Substitutions in a minibinder against a SHOCT domain-containing protein

A loop tyrosine, followed by an isoleucine and a valine, marks the binding site on this SHOCT domain-containing protein from Cytophagales. Lysines and an arginine give another part of the site a positive charge.

Target sequence: MLLCYKASYSQIPGKRFDKTISVGNYEISPGDTLYLGKGSMNGGLFAYIEQPANYIVGLRAMSLDSRYAGKFVIVKFFKVQKDKNTGEKVFAVINPTGAYNYSVDIQSAIDVGEIVAINHTMVGARPQATSSTVSVADELLKLKQLLDAGALTQAEYDQQKKKLLNN

Starting 77-residue minibinder: NLPDPAPVRAAFAEIRALLRKFGLEGELPVADVAEEHVLRGDEEAVDQFQQHLDSFDEADPDEFDPVLDRLREILAQ

Computed backbone of the complex, before any changes:
């Protein structure tokens, strides 16, 4: 069992660090895979995954858009950023577009269903079939993506696929 | 207070050499903008430039970070 202390967070705001962190009951390290659910804002925008503003390059802050629902991303590193109300907060940094980094508020994203799995572990609220509008084909694609990313073994994939097809 | 321009320009000459070394010549205009901001005493510009570099796997932080830290020291004077 690994214990992550609060002192494991970076003490230097704005600089990357690559230690394992604890987010709620979850342990996350650089190289870990985050499986994305649906964005929780209007139009499927992600509320807790955004490209930060950067005035040197003229970028405005932009939420990750709905095209990335059901995708996976790899944690590159962590950063501590100043939060106006709480002082400092740790963000995961990812690059879903191949062009620009996005910052992830991991716990908040988990809480609203924007992250649904970390590596091999489902996270957050229980999926409820009555609230799903996703087709069986879309769900099978997510299972395949998890298999291809190494989040499931072949046996686990086959079992989940059978469950999906049999209800 | 405005920083001494000589050490700022020297640090950005090193940054440009590193950008060329790592195949990031397309980012030279961004370094020009960042240098202009730092010469005006903009302390956040170093962090903004580093945030931009973090998007490139080719930008080795072991090479860039010491130069960026030197800029932060110059601006803290």

All structures and outcomes come from computed predictions of the interface, not from measurement.

In the starting model, binder helices 2 and 3 meet the target's Y55, I56 and V57. Helix 3 also reaches target F77 and N101, while binder aspartates pair with target K15, R16, K76 and K79. Each variant is made from and compared with the best design so far, called the parent.

1. Grafting H52E onto the parent leaves its predicted grip on the target about the same. Glutamate at this helix 3 position rests against target V57 as histidine does, and binder Q51 gains a hydrogen bond to target K79. The V57 contact apparently does not require a ring. The substitution is not kept.

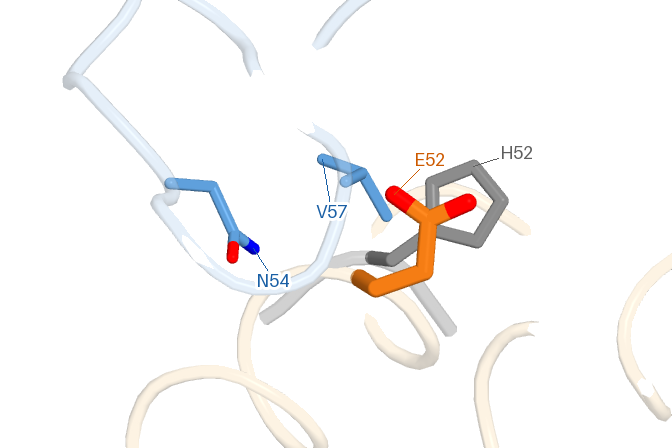
H52E is shown near target N54 and V57, with the old side chain gray, the new one orange and target residues blue. These views use one predicted model apiece and draw its polar contacts as dashes; the discussion ignores those that don't recur across predictions.

2. Predicted binding of the A45L+D57R variant is severely impaired. In the parent, the backbone of A45 in helix 3 hydrogen-bonds to target Y55, and loop residue D57 forms a salt bridge with target K76. The variant cannot be placed reliably on the target. Leucine may crowd the tyrosine, or arginine may repel the lysine, but the effects cannot be separated. Both are discarded.

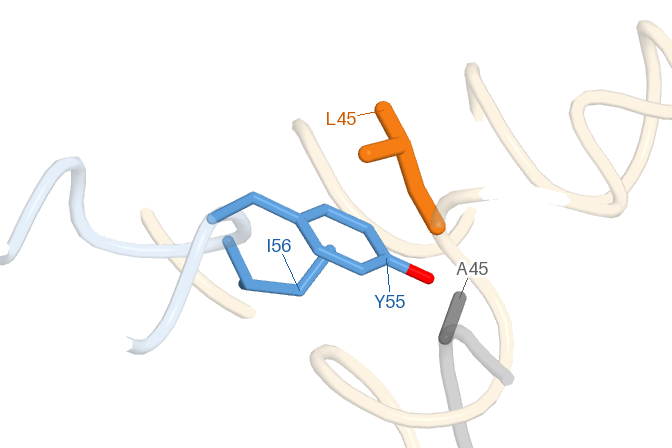
A45L is laid onto the parent's pose beside target Y55 and I56.

3. H52R+D57E leaves the design a weaker predicted binder. Arginine maintains the contact with target V57, whereas E57 only grazes target K76 and the salt bridge is lost. Added positive charge may suit this basic site poorly, although this pair alone does not identify the cause. The parent stays.

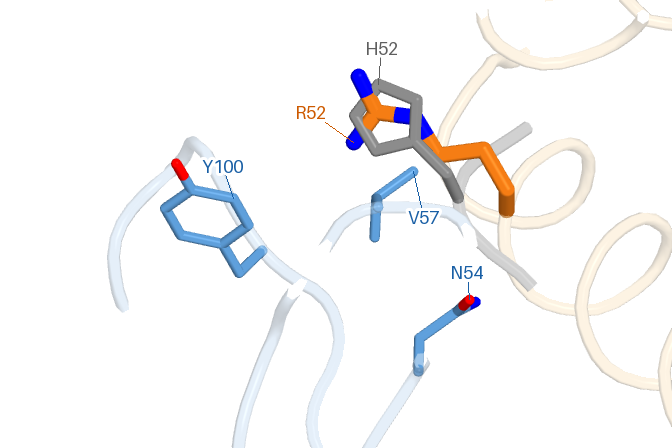
H52R is shown with target N54, V57 and Y100.

4. Adding D57E+P61L to the parent makes little difference to its modelled grip. Here E57 preserves the salt bridge with target K76. In helix 4, leucine gives up most of proline's contact with target R16, while binder D62 gains a salt bridge to that arginine, possibly in compensation. Neither substitution is carried forward.

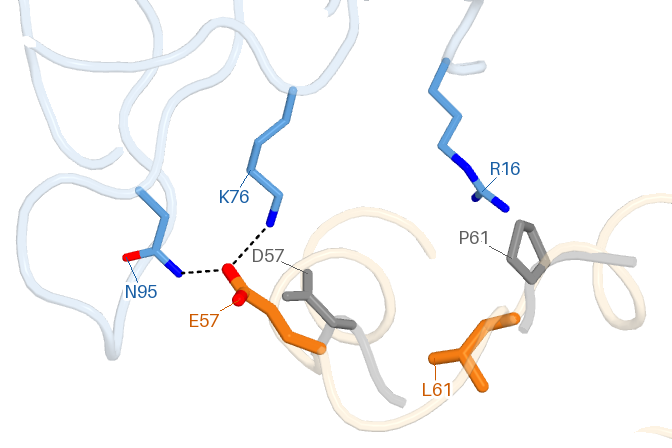
D57E+P61L is shown with target R16, K76 and N95.

5. With D57E alone, predicted binding is essentially unchanged. E57 makes no persistent target contact, and binder D54 loses its salt bridge with target R16. The pairing of position 57 with target K76 therefore seems dispensable, which makes H52R the likelier source of the decline in variant 3. The parent keeps D57.

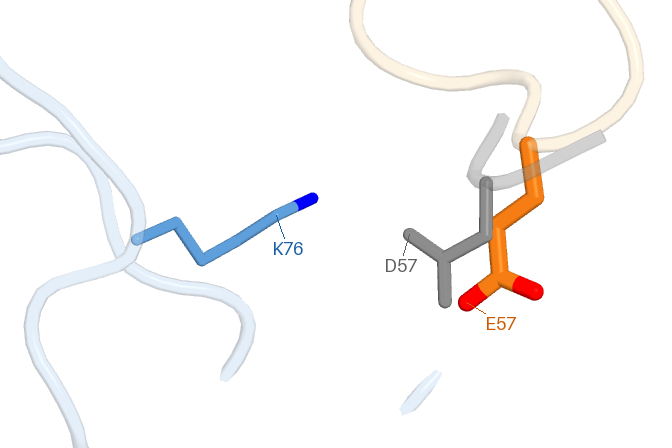
D57E is shown with target K76.

6. H37F+D54Q yields a binder predicted to be about as good as the parent. Phenylalanine in helix 2 lies against target Y55 and I56, as histidine does. In helix 3, Q54 loses the salt bridges to target R16 and K79 and the backbone hydrogen bond to K76. It retains contact with target F77 and N101 and gains a hydrogen bond to the G14 backbone. That bond or the new ring may offset the lost charge pairing. Neither substitution is kept.

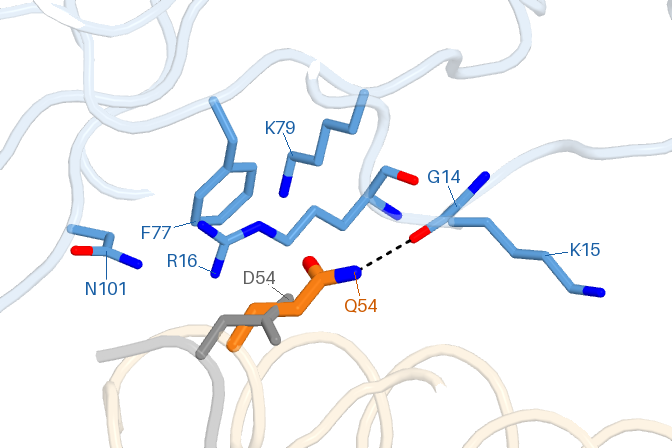
D54Q is shown among target G14, R16, F77, K79 and N101.

7. Grafting A34D+P61D onto the parent greatly loosens its predicted grip. Originally, A34 in helix 2 sits against target I56 and P61 against target R16, but the variant has no dependable bound arrangement. Burying a carboxylate beside isoleucine is a plausible penalty, although replacing the proline could also contribute. The parent is retained.

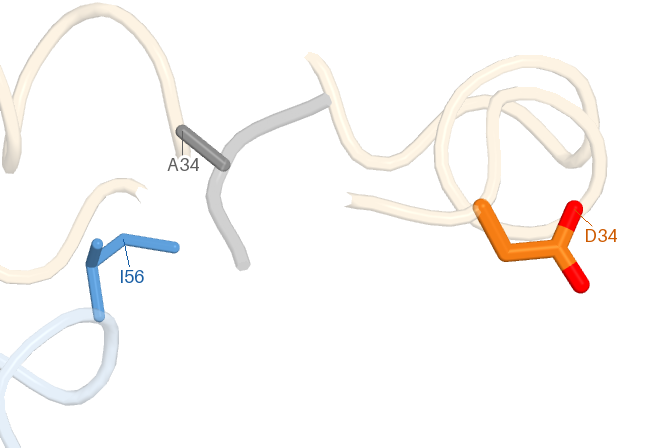
A34D is superimposed on the parent's pose beside target I56.

8. Computed binding of the S55I variant is about unchanged. Serine in helix 3 hydrogen-bonds to the backbone of target N101. Isoleucine's side chain cannot make that bond and only brushes target K76, A99 and N101. Either the serine bond contributes little or these light contacts make up for it. The substitution is set aside.

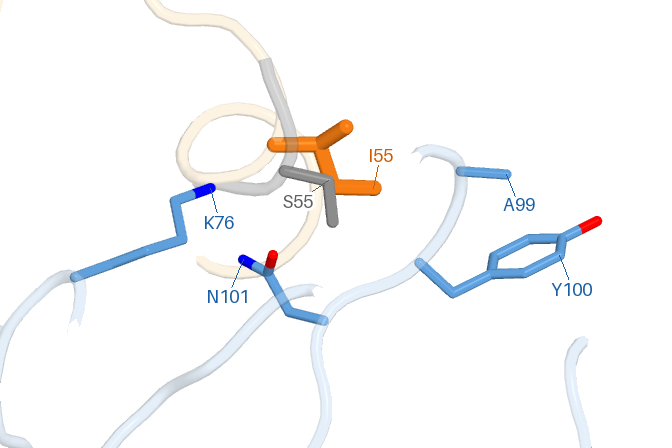
S55I is shown with target K76, A99, Y100 and N101.

9. D42E leaves the design a comparable binder in the prediction. The longer acid still hydrogen-bonds from its loop to target Y55, suggesting some tolerance for side-chain length. Binder D54 again loses its salt bridge to target R16 without evident cost. The parent keeps D42.

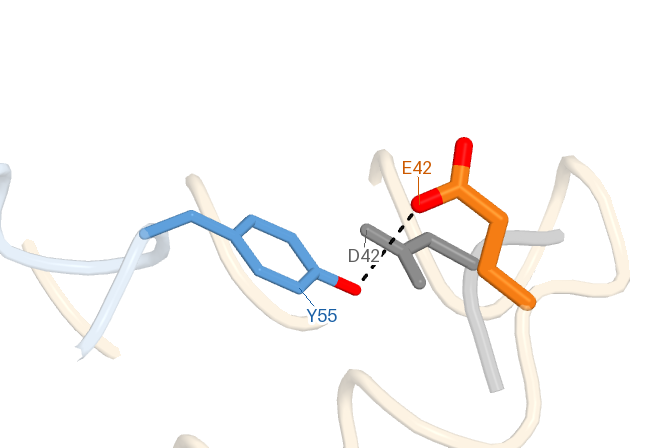
D42E is shown beside target Y55.

10. Introducing S55D into the parent improves its predicted grip. Aspartate keeps the hydrogen bond to the backbone of target N101 and adds one to that residue's side chain, while the salt bridge between binder D54 and target R16 disappears. A compact acceptor appears to fit the asparagine well, and its charge may suit the basic surroundings. This variant becomes the parent.

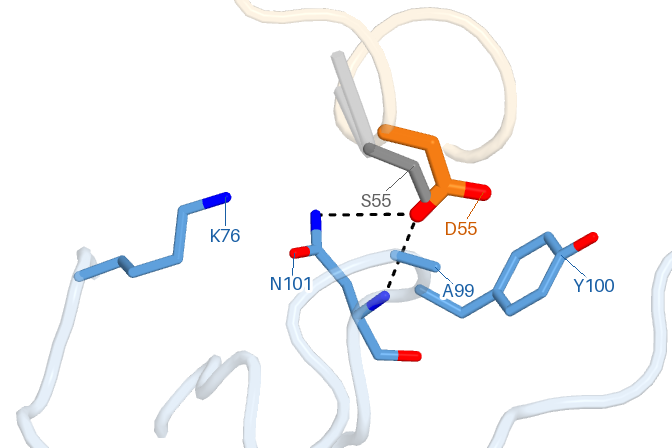
S55D is shown with target K76, A99, Y100 and N101.

11. Modelled binding of the D55W+D65Q variant is strongly impaired. Tryptophan leans on target Y100 and forfeits the hydrogen bonds to N101. In helix 4, D65 rests against target K15, whereas glutamine scarcely reaches K15 or R16. Binder Q50 and R72 also lose their respective contacts with target K15 and I12. Bulk at position 55 and lost charge at 65 may both matter. The S55D parent stays.

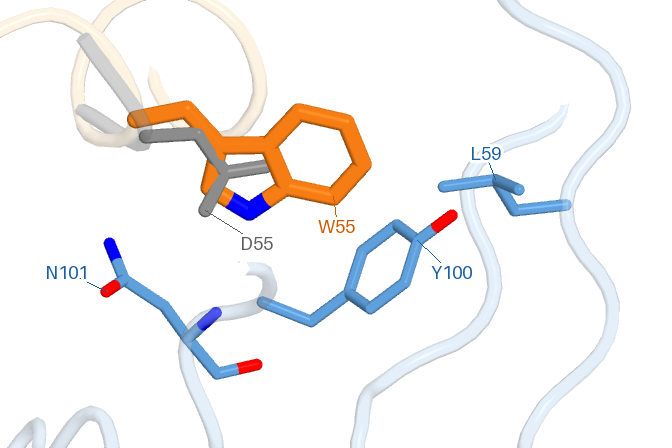
D55W is shown with target L59, Y100 and N101.

12. E44Y makes the design a weaker predicted binder. Glutamate in helix 3 lies against target Y55, but the replacement tyrosine hardly meets it. The contacts of binder Q50 with target K15 and binder R72 with target I12 also disappear. The larger ring may shift the binder instead of stacking on the target tyrosine. It is not kept.

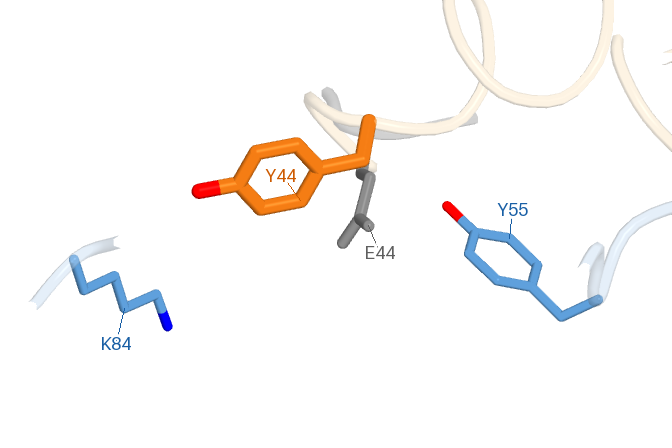
E44Y is shown with target Y55 and K84.

13. Grafting Q51K+D65E onto the parent loosens its computed grip. In helix 3, lysine preserves glutamine's packing with target P52 and its hydrogen bond to the A53 backbone. E65 gains a salt bridge with target K15, while binder Q50 loses contact with that lysine. These contacts do not readily explain the decline, though repulsion between the new lysine and target K79 is possible. Both substitutions are dropped.

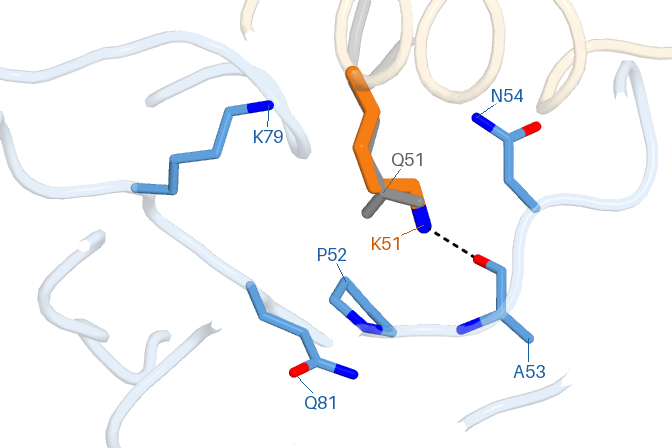
Q51K is shown with target P52, A53, N54, K79 and Q81.

14. Predicted binding of the D69E variant is impaired. Aspartate in helix 4 packs against target K15 and forms a salt bridge with it, whereas glutamate only skims target I12 and K15. Binder Q50 and R72 lose their contacts in the same region. Because the charge is conserved, side-chain length is the likely cause. The parent keeps D69.

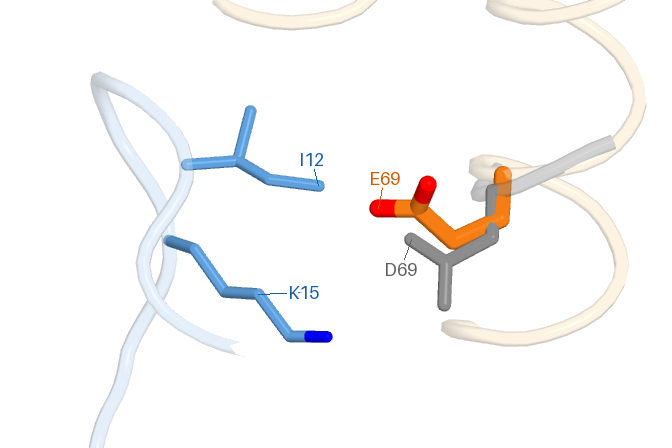
D69E is shown with target I12 and K15.

15. H37Y+D55N leaves the design a stronger predicted binder. Tyrosine covers target Y55 and I56, the same partners as histidine. Asparagine retains the hydrogen bond to the backbone of target N101 but loses the one to its side chain. The contacts do not explain the gain. A larger ring may pack better, or a neutral amide may be easier to bury, but neither substitution is tested alone. Both are carried forward.

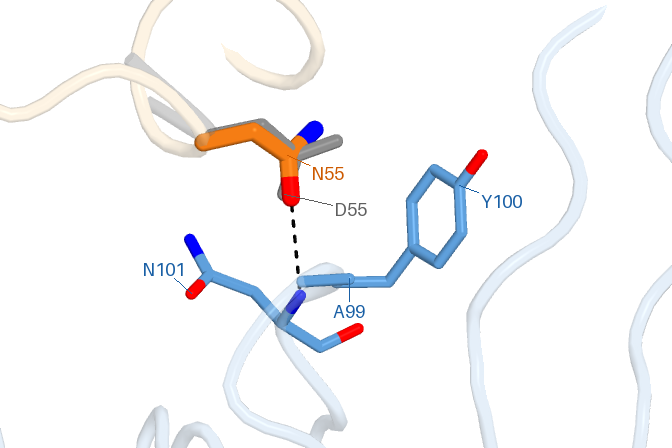
D55N is shown with target A99, Y100 and N101.

The best design overall is variant 15, which differs from the start by H37Y+S55N. Its interface is modelled with confidence, and it is predicted to bind better than the starting design.

Final sequence: NLPDPAPVRAAFAEIRALLRKFGLEGELPVADVAEEYVLRGDEEAVDQFQQHLDNFDEADPDEFDPVLDRLREILAQ

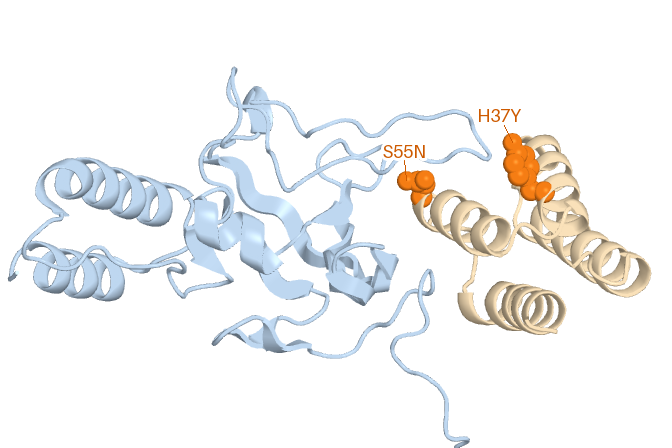
The final complex is shown with the target pale blue, the binder pale orange and the H37Y+S55N side chains as orange spheres.

The predictions favor a binder that encloses target Y55, I56 and V57. Compact nonpolar residues at binder positions 30, 33 and 34 and an aromatic ring at 37, tyrosine in the best design, supply packing. Binder D42, A45 and Q48 add hydrogen bonds, and glutamate is preferred to tyrosine at 44. Opposite target N101, the improved designs carry a short hydrogen-bonding side chain at binder position 55, either aspartate or asparagine.

Among the charge pairs, the predictions favor keeping aspartate at binder position 69, facing target K15. Binder D54 meets target F77 and K79, but its bridge to R16 appears expendable, as does that of binder D57 to target K76. Substitutions to avoid, with the caution that each is seen only in a pair, are positive charges at binder positions 51, 52 and 57, larger residues such as leucine at 45 or tryptophan at 55, and aspartate at 34.